The surface of glutaredoxin-1 that this minibinder covers surrounds the Cys-Pro-Tyr-Cys motif of the enzyme's redox active site. It offers a tyrosine ring, several threonines and, on the flanks, positively charged side chains. The 72-residue binder lays two helices across this patch.

Target sequence: MRASCSVSRGFYSRALPAVEVSSLEGVSMAQAFVNSKIQPGKVVVFIKPTCPYCKKTQELLSQLPFKQGLLEFVDITANGDTSEIQDYLQQLTGARTVPRVFIGEECIGGCTDLVNMHERGELLTRLKQIGALE

Starting binder: NRNSPRSQALRRELERLFAEGAVRMRRMFAEVRRQIAAAGGADRAALQRRLRQMQQDFEDGKIALGEEMRAQ

The two are predicted to dock like this:
């Protein structure tokens, strides 16, 4: 079932909810999967094994001294939901392509965005700020 | 700056990476097509689904290259 009713954020009363009916069936496995990976203080990169830009992103990040468990590369092809995951990434970030790089809960973009952030010195500053590095 | 030497070097590297990936993908396409030709029934259908996914991944790679070029 698809309904346009949505849960309002600025609840001024507790009579909620006019729960978005599609949220029970509209909370896809893809949405749950992506959201379960994104965490404050962690870097998560959504990738495909066939993507060469993902390889460059992995090479850059893997040379940095991340604390154990605070850098993760997530293969979006592993569960058979690839297109749905990409659709959700499009909704969430404005782009469905990989790599899709999250520093904490913020998507900073793809491979070029990460490289440019690093060359500006901003990457290490941000990673230290969130406590991701040794 | 899009025209800096560093930006031009990154652009060339991204294009090289895509070209190398395209060669590998074309080899994989040929192999899967050969397997489809030898297969029957449910095995053929599964291989055809795999080929369609691989083709979509290649087209997504072309789109991703365009996005990476625009991000410079």

Every effect described here rests on how a structure prediction model rates the interface, so structures and outcomes alike are computed rather than measured. Each variant mutates the binder and is compared with the baseline, the best design up to that point, which is initially the starting binder.

What does mutating leucine 65 to tryptophan do?

Prediction: The mutation is predicted to be deleterious. Leu65, on the binder's second helix, rests against the target's Tyr53, and with tryptophan there the model cannot place the binder reliably. The double ring may be too bulky for the space beside the tyrosine.

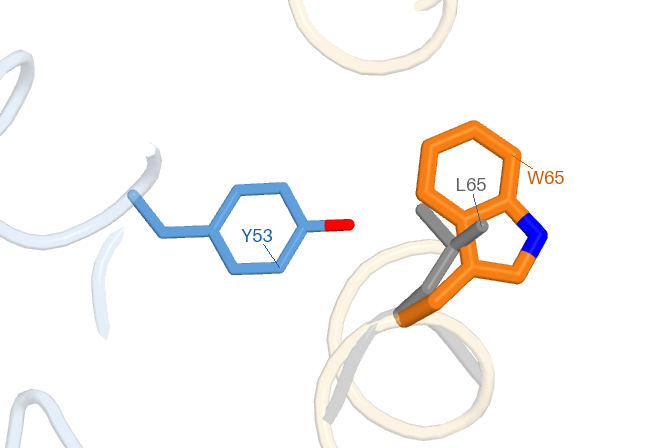
Leucine 65 to tryptophan beside target Tyr53, with the old side chain gray, the new one orange and the target's residues blue. Dashes in these pictures mark polar contacts in a single prediction; the text goes by what most predictions agree on, which may be fewer bonds.

How does leucine 65 to alanine fare together with glutamate 68 to isoleucine?

Prediction: This pair is predicted to be strongly deleterious. In the baseline, the binder's Glu68 lies against target Tyr53 and Cys111 and hydrogen bonds to the backbone of Cys111 and Thr112, as well as to the Thr112 side chain. Isoleucine's side chain cannot hydrogen bond, and alanine has less reach toward Tyr53. Either change could explain why no dependable complex emerges.

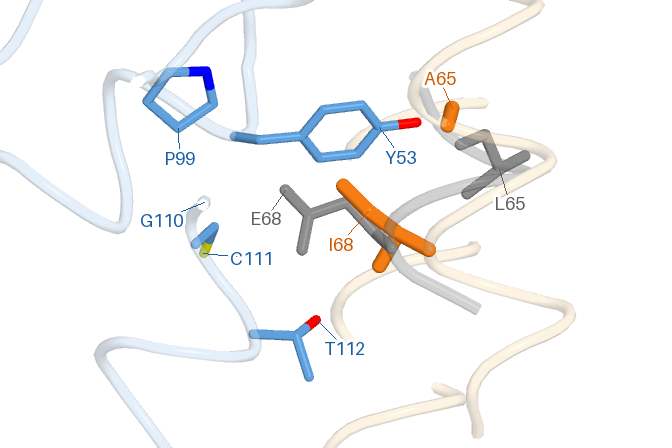
Glutamate 68 to isoleucine and leucine 65 to alanine, overlaid on the baseline pose near target Tyr53, Cys111 and Thr112.

What follows from arginine 6 to serine with leucine 17 to tyrosine?

Prediction: A strongly deleterious effect is predicted. On the binder's first helix, Arg6 only grazes target Glu119, while Leu17 sits against target Pro52 and Lys56. The variant's placement is uncertain; tyrosine might crowd that site, but the two effects cannot be separated.

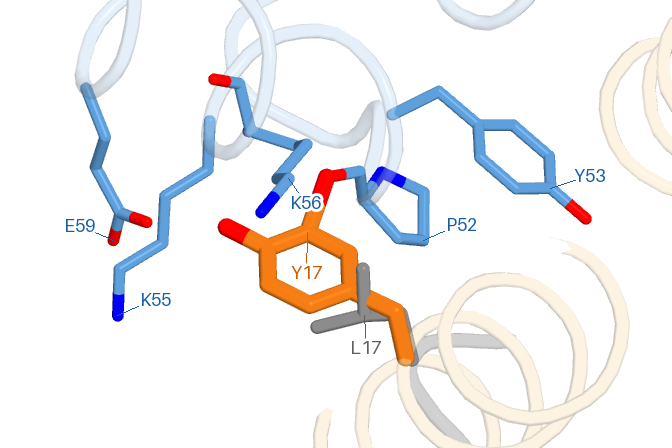
Leucine 17 to tyrosine near target Pro52, Tyr53 and Lys56.

What if phenylalanine 18 to tyrosine accompanies glutamate 67 to leucine?

Prediction: The variant is predicted to be strongly deleterious, with no settled binding mode. The binder's Phe18 just reaches target Tyr53, whereas Glu67 touches and hydrogen bonds to target Thr97. Leucine cannot supply that side-chain bond, though the added hydroxyl at 18 may also matter.

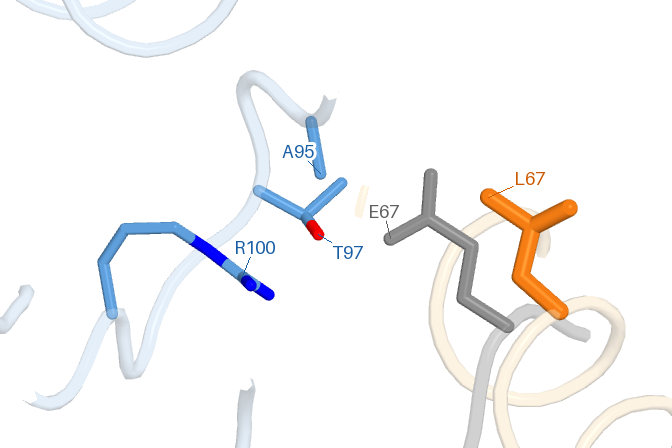
Glutamate 67 to leucine, overlaid on the baseline pose near target Ala95, Thr97 and Arg100.

How does the binder respond to leucine 65 to valine plus glutamine 72 to tyrosine?

Prediction: Together they are predicted to be strongly deleterious. Valine shortens the side chain facing target Tyr53 and suits helices less well, while tyrosine enlarges a terminal residue that only skims target Thr112 and Asn116. The resulting complex is too uncertain to interpret.

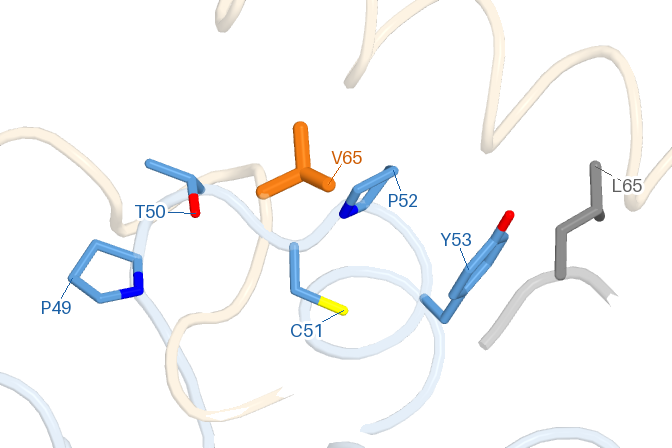
Leucine 65 to valine, overlaid on the baseline pose near target Pro52 and Tyr53.

What comes of arginine 6 to methionine and aspartate 57 to asparagine?

Prediction: The combination is predicted to be strongly deleterious, leaving the binder's position unresolved. Its Asp57, on the second helix, forms a salt bridge with target Lys48, and asparagine keeps the shape without the charge. That is a plausible cost, but the charge near target Glu119 disappears too.

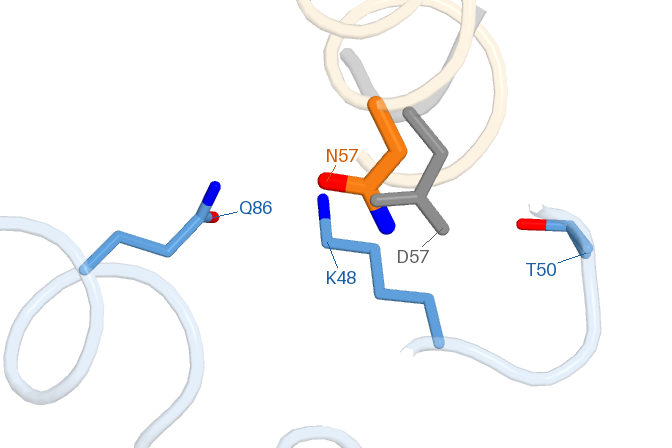
Aspartate 57 to asparagine, overlaid on the baseline pose near target Lys48, Thr50 and Gln86.

What is the effect of phenylalanine 18 to valine with leucine 65 to phenylalanine?

Prediction: It is predicted to be deleterious. Both binder positions border target Tyr53, Phe18 only marginally, so the pair moves an aromatic ring from one helix to the other. This may disturb packing around the tyrosine, although there is no trustworthy structure to confirm it.

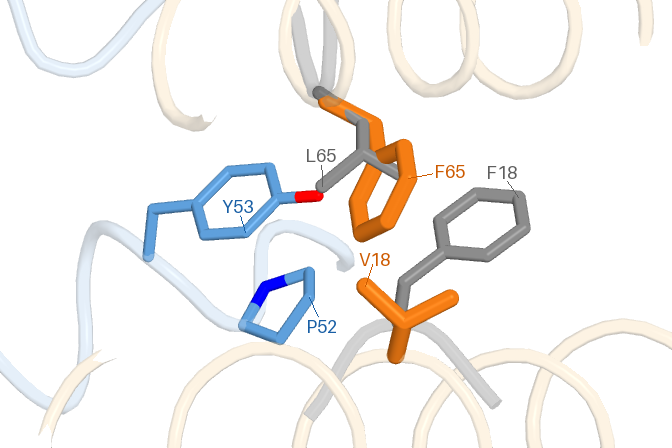
Phenylalanine 18 to valine and leucine 65 to phenylalanine near target Pro52 and Tyr53.

How do phenylalanine 18 to histidine and glutamate 68 to aspartate perform?

Prediction: They are predicted to be strongly deleterious, and the binder finds no clear seat. Aspartate keeps the charge but is one carbon shorter, so it may fall short of the target backbone at Cys111 and Thr112. The more polar histidine near target Tyr53 could also contribute.

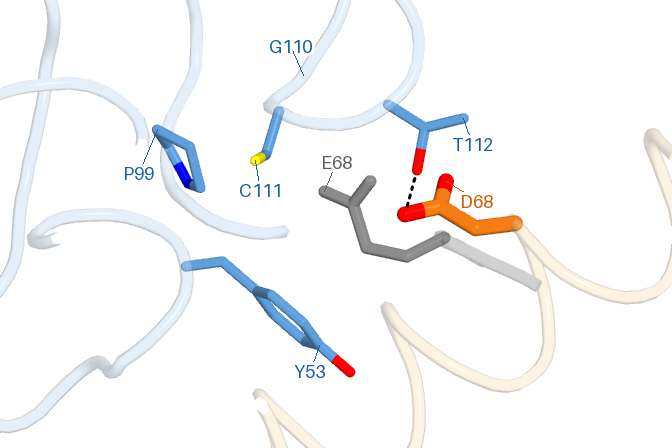
Glutamate 68 to aspartate near target Tyr53, Cys111 and Thr112.

What happens with glutamate 68 to serine and alanine 71 to asparagine?

Prediction: This variant is predicted to be strongly deleterious. Both original residues meet target Thr112 from the end of the second helix. Serine probably lacks glutamate's reach and asparagine needs more room than alanine, but the new contacts cannot be modelled with confidence.

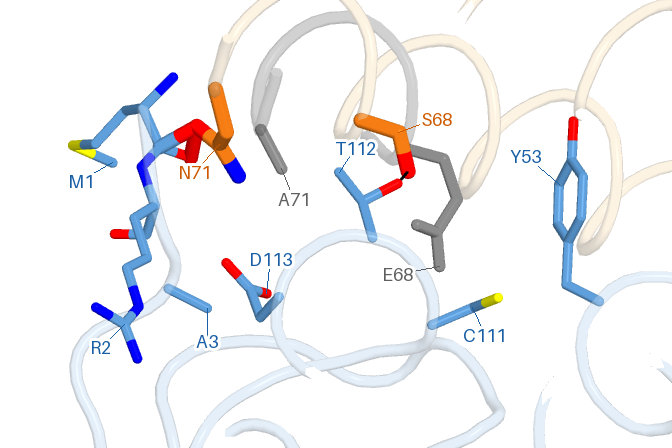
Glutamate 68 to serine and alanine 71 to asparagine near target Tyr53, Cys111 and Thr112.

What does glutamate 68 to histidine do alone?

Prediction: This single mutation is predicted to be strongly deleterious, and no reliable complex remains. Target Cys111 and Thr112 begin a helix, where exposed backbone NH groups generally welcome a carboxylate. A mostly uncharged ring is presumably a poor substitute.

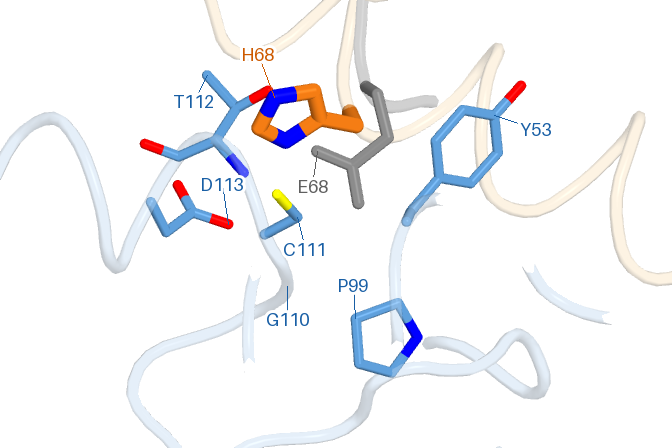
Glutamate 68 to histidine, overlaid on the baseline pose near target Tyr53, Cys111 and Thr112.

How does glutamate 68 to threonine compare with the baseline?

Prediction: Threonine is predicted to be strongly deleterious, with the binder's placement again in doubt. Its short, uncharged side chain seems unable to replace the bonds to target Cys111 and Thr112. The replacements at 68 are all consistent with a need for both length and charge.

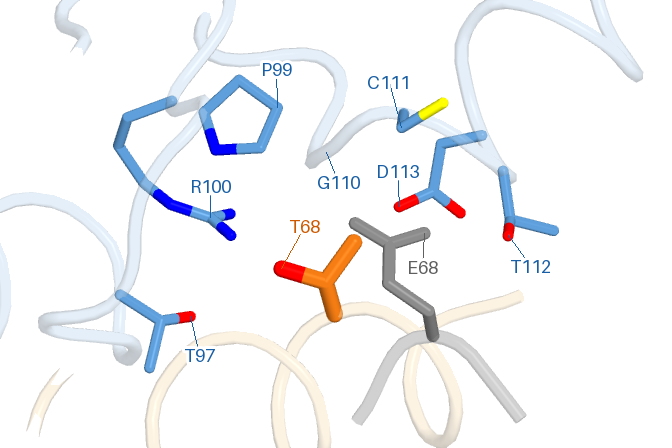
Glutamate 68 to threonine, overlaid on the baseline pose near target Gly110, Cys111 and Thr112.

What results from leucine 10 to methionine with glutamine 72 to asparagine?

Prediction: The pair is predicted to be beneficial, and both mutations enter the baseline. On the first helix, Met10 covers target Thr112 and Val115 as leucine does. The binder's Asn72 still brushes target Thr112 but no longer Asn116, and its Glu13 stops packing against target Lys56. Flexible methionine may fit more comfortably, but the contacts do not explain the gain.

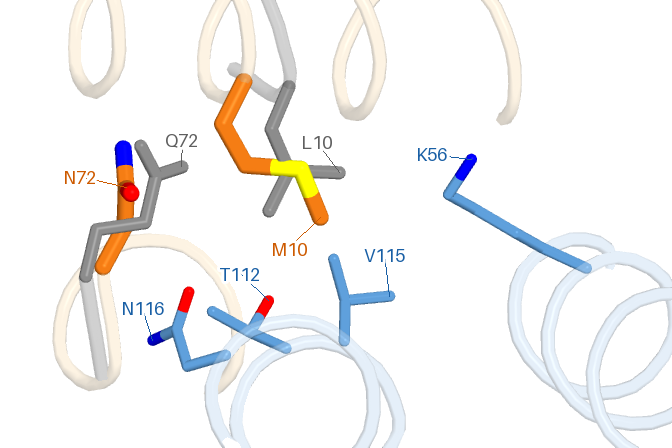
Leucine 10 to methionine and glutamine 72 to asparagine near target Lys56, Thr112, Val115 and Asn116.

What if leucine 17 to tyrosine is paired with phenylalanine 18 to glutamate?

Prediction: The outcome is predicted to be strongly deleterious. In this baseline, the binder's Leu17 leans on target Tyr53 and Lys56, and Phe18 lightly touches target Pro52 and Tyr53. Extra bulk and charge beside this largely nonpolar patch could each account for the lack of a well-defined complex.

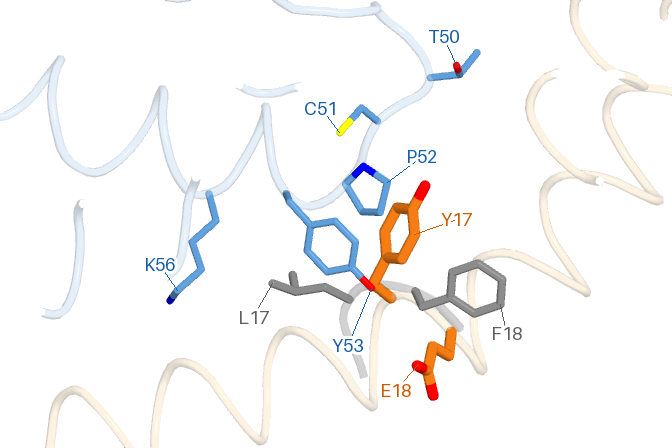
Leucine 17 to tyrosine and phenylalanine 18 to glutamate, overlaid on the baseline pose near target Pro52, Tyr53 and Lys56.

How does glycine 61 to asparagine fare with isoleucine 63 to threonine?

Prediction: This variant is predicted to be strongly beneficial and becomes the baseline. On the second helix, Gly61 hardly meets target Tyr53, whereas Asn61 hydrogen bonds to the backbone of target Thr50 and, through its own backbone, to Tyr53. Thr63 keeps isoleucine's contact with target Thr97. Elsewhere, the binder's Met10 reaches target Lys56 and its Asp57 gains a hydrogen bond to Thr50. The added polar bonds are a plausible cause, although neither mutation is tested alone.

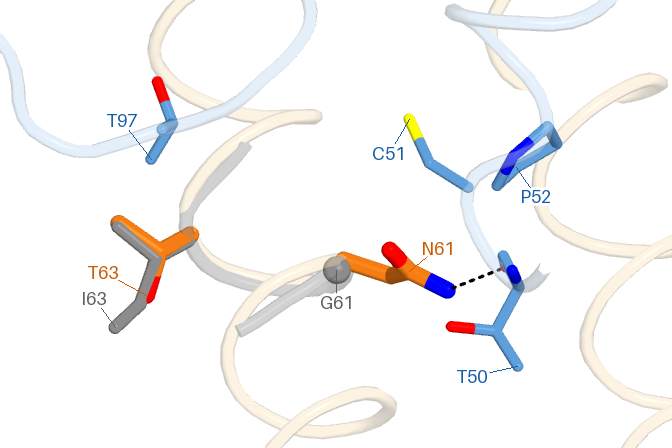
Glycine 61 to asparagine and isoleucine 63 to threonine near target Thr50, Cys51, Pro52 and Thr97.

What do phenylalanine 18 to tyrosine and aspartate 60 to valine do?

Prediction: They are predicted to be strongly deleterious, with no convincing arrangement of the two proteins. The binder's Asp60 makes a salt bridge with target Lys48 and a hydrogen bond with target Gln86, and valine's side chain can make neither. Tyrosine at 18, near target Pro52 and Tyr53, may share responsibility.

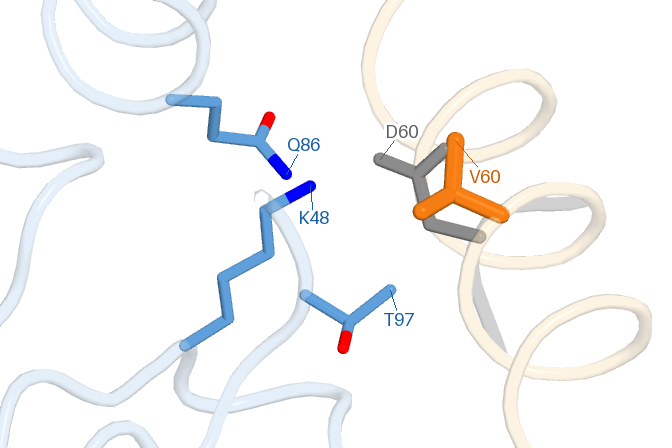
Aspartate 60 to valine, overlaid on the baseline pose near target Lys48, Gln86 and Thr97.

What follows from arginine 24 to glutamate plus leucine 65 to phenylalanine?

Prediction: The pair is predicted to be neutral and is not carried forward. Binder position 24 gives up its faint contact with target Pro49 and Thr50. Phe65 rests on target Tyr53 as leucine does, while the binder's Asn61 loses its backbone bond to that tyrosine. A single ring therefore appears tolerable at 65 in this setting.

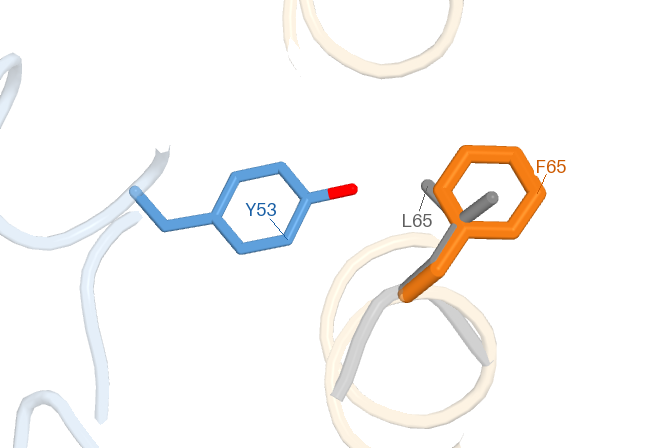
Leucine 65 to phenylalanine beside target Tyr53.

What is the effect of arginine 70 to leucine?

Prediction: It is predicted to be neutral, so the baseline stands. Neither side chain makes lasting contact with the target from this spot late in the second helix, which probably explains the indifference. Target Tyr53 trades a hydrogen bond with the binder's backbone at Asn61 for one at Leu14.

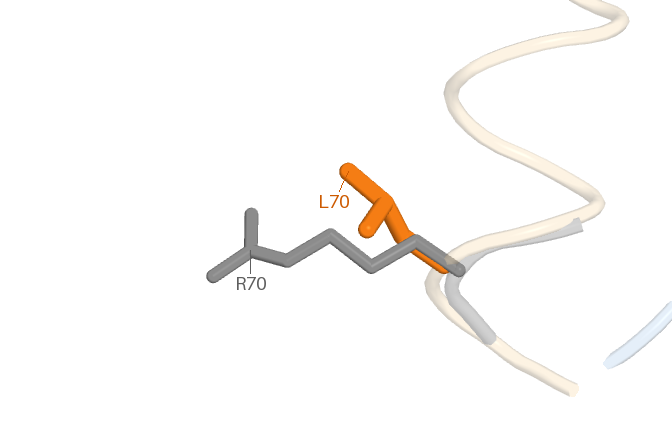
Arginine 70 to leucine, with no target residue close enough to draw.

How does the binder respond to leucine 14 to valine?

Prediction: The mutation is predicted to be deleterious, and leucine stays. Val14, on the first helix, still touches target Tyr53, but the binder's Leu65 loses its contact with that ring, while its Asp57 settles against target Thr50. The shorter side chain may alter how the two helices enclose the tyrosine.

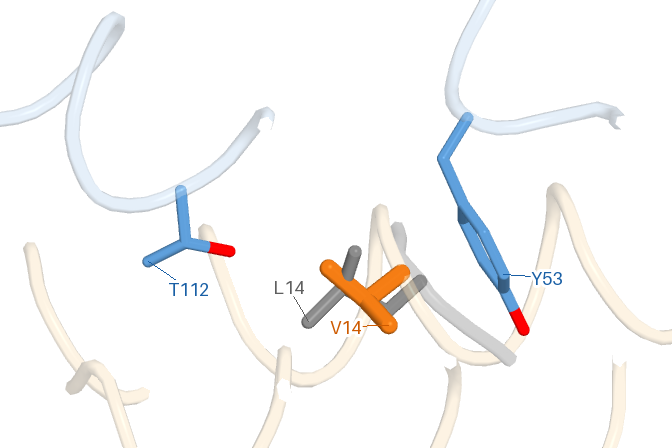
Leucine 14 to valine near target Tyr53 and Thr112.

What does mutating methionine 54 to leucine do?

Prediction: This mutation is predicted to be beneficial and is kept. Met54, on the second helix, has no consistent target contact, and Leu54 only grazes target Thr50. However, the binder's Met28 and Asp57 now pack against Thr50, and the backbone bond to target Tyr53 shifts from binder Asn61 to Leu14. The benefit may be indirect, through a closer fit of the helices around Thr50.

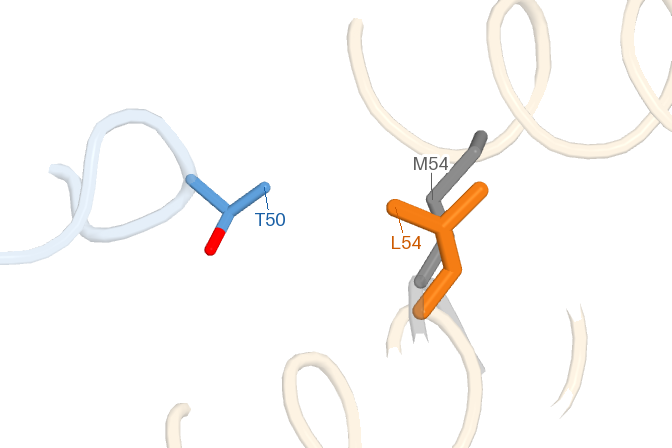
Methionine 54 to leucine beside target Thr50.

This variant is the best design overall, with a confidently modelled interface that is predicted to be far better than the starting one. It carries leucine 10 to methionine, methionine 54 to leucine, glycine 61 to asparagine, isoleucine 63 to threonine and glutamine 72 to asparagine.

Final binder: NRNSPRSQAMRRELERLFAEGAVRMRRMFAEVRRQIAAAGGADRAALQRRLRQLQQDFEDNKTALGEEMRAN

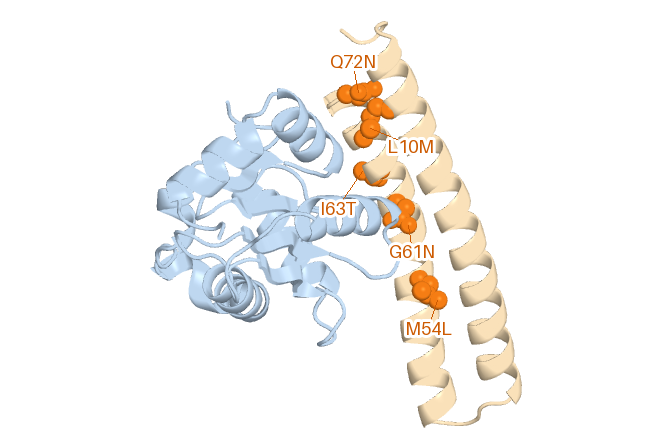
The whole final complex, with the target pale blue, the binder pale orange and the side chains that differ from the start as orange spheres.

Against this target, the predictions favor a nonpolar cradle for its Tyr53, surrounded by well-placed polar anchors. The binder's Leu14, Leu17, Ala64 and Leu65 form the cradle, and Met10 extends the packing to target Lys56, Thr112 and Val115. The best-supported anchor is binder Glu68, whose long acidic side chain reaches the target backbone at Cys111 and Thr112.

The predictions also favor binder Asp57 and Asp60 facing target Lys48, Asn61 bonded to the backbone of target Thr50, and Thr63 and Glu67 against target Thr97, though the evidence for these, as for Met10, comes from paired mutations. Leucine is preferred to methionine at binder position 54, on the interface's edge.

They weigh against replacing the binder's Glu68, shortening Leu14 to valine or enlarging Leu65 to tryptophan. More tentatively, they discourage removing the acids at 57, 60 and 67, placing tyrosine at 17, or replacing Arg6 or Phe18, since every variant containing one of those mutations is predicted to be deleterious.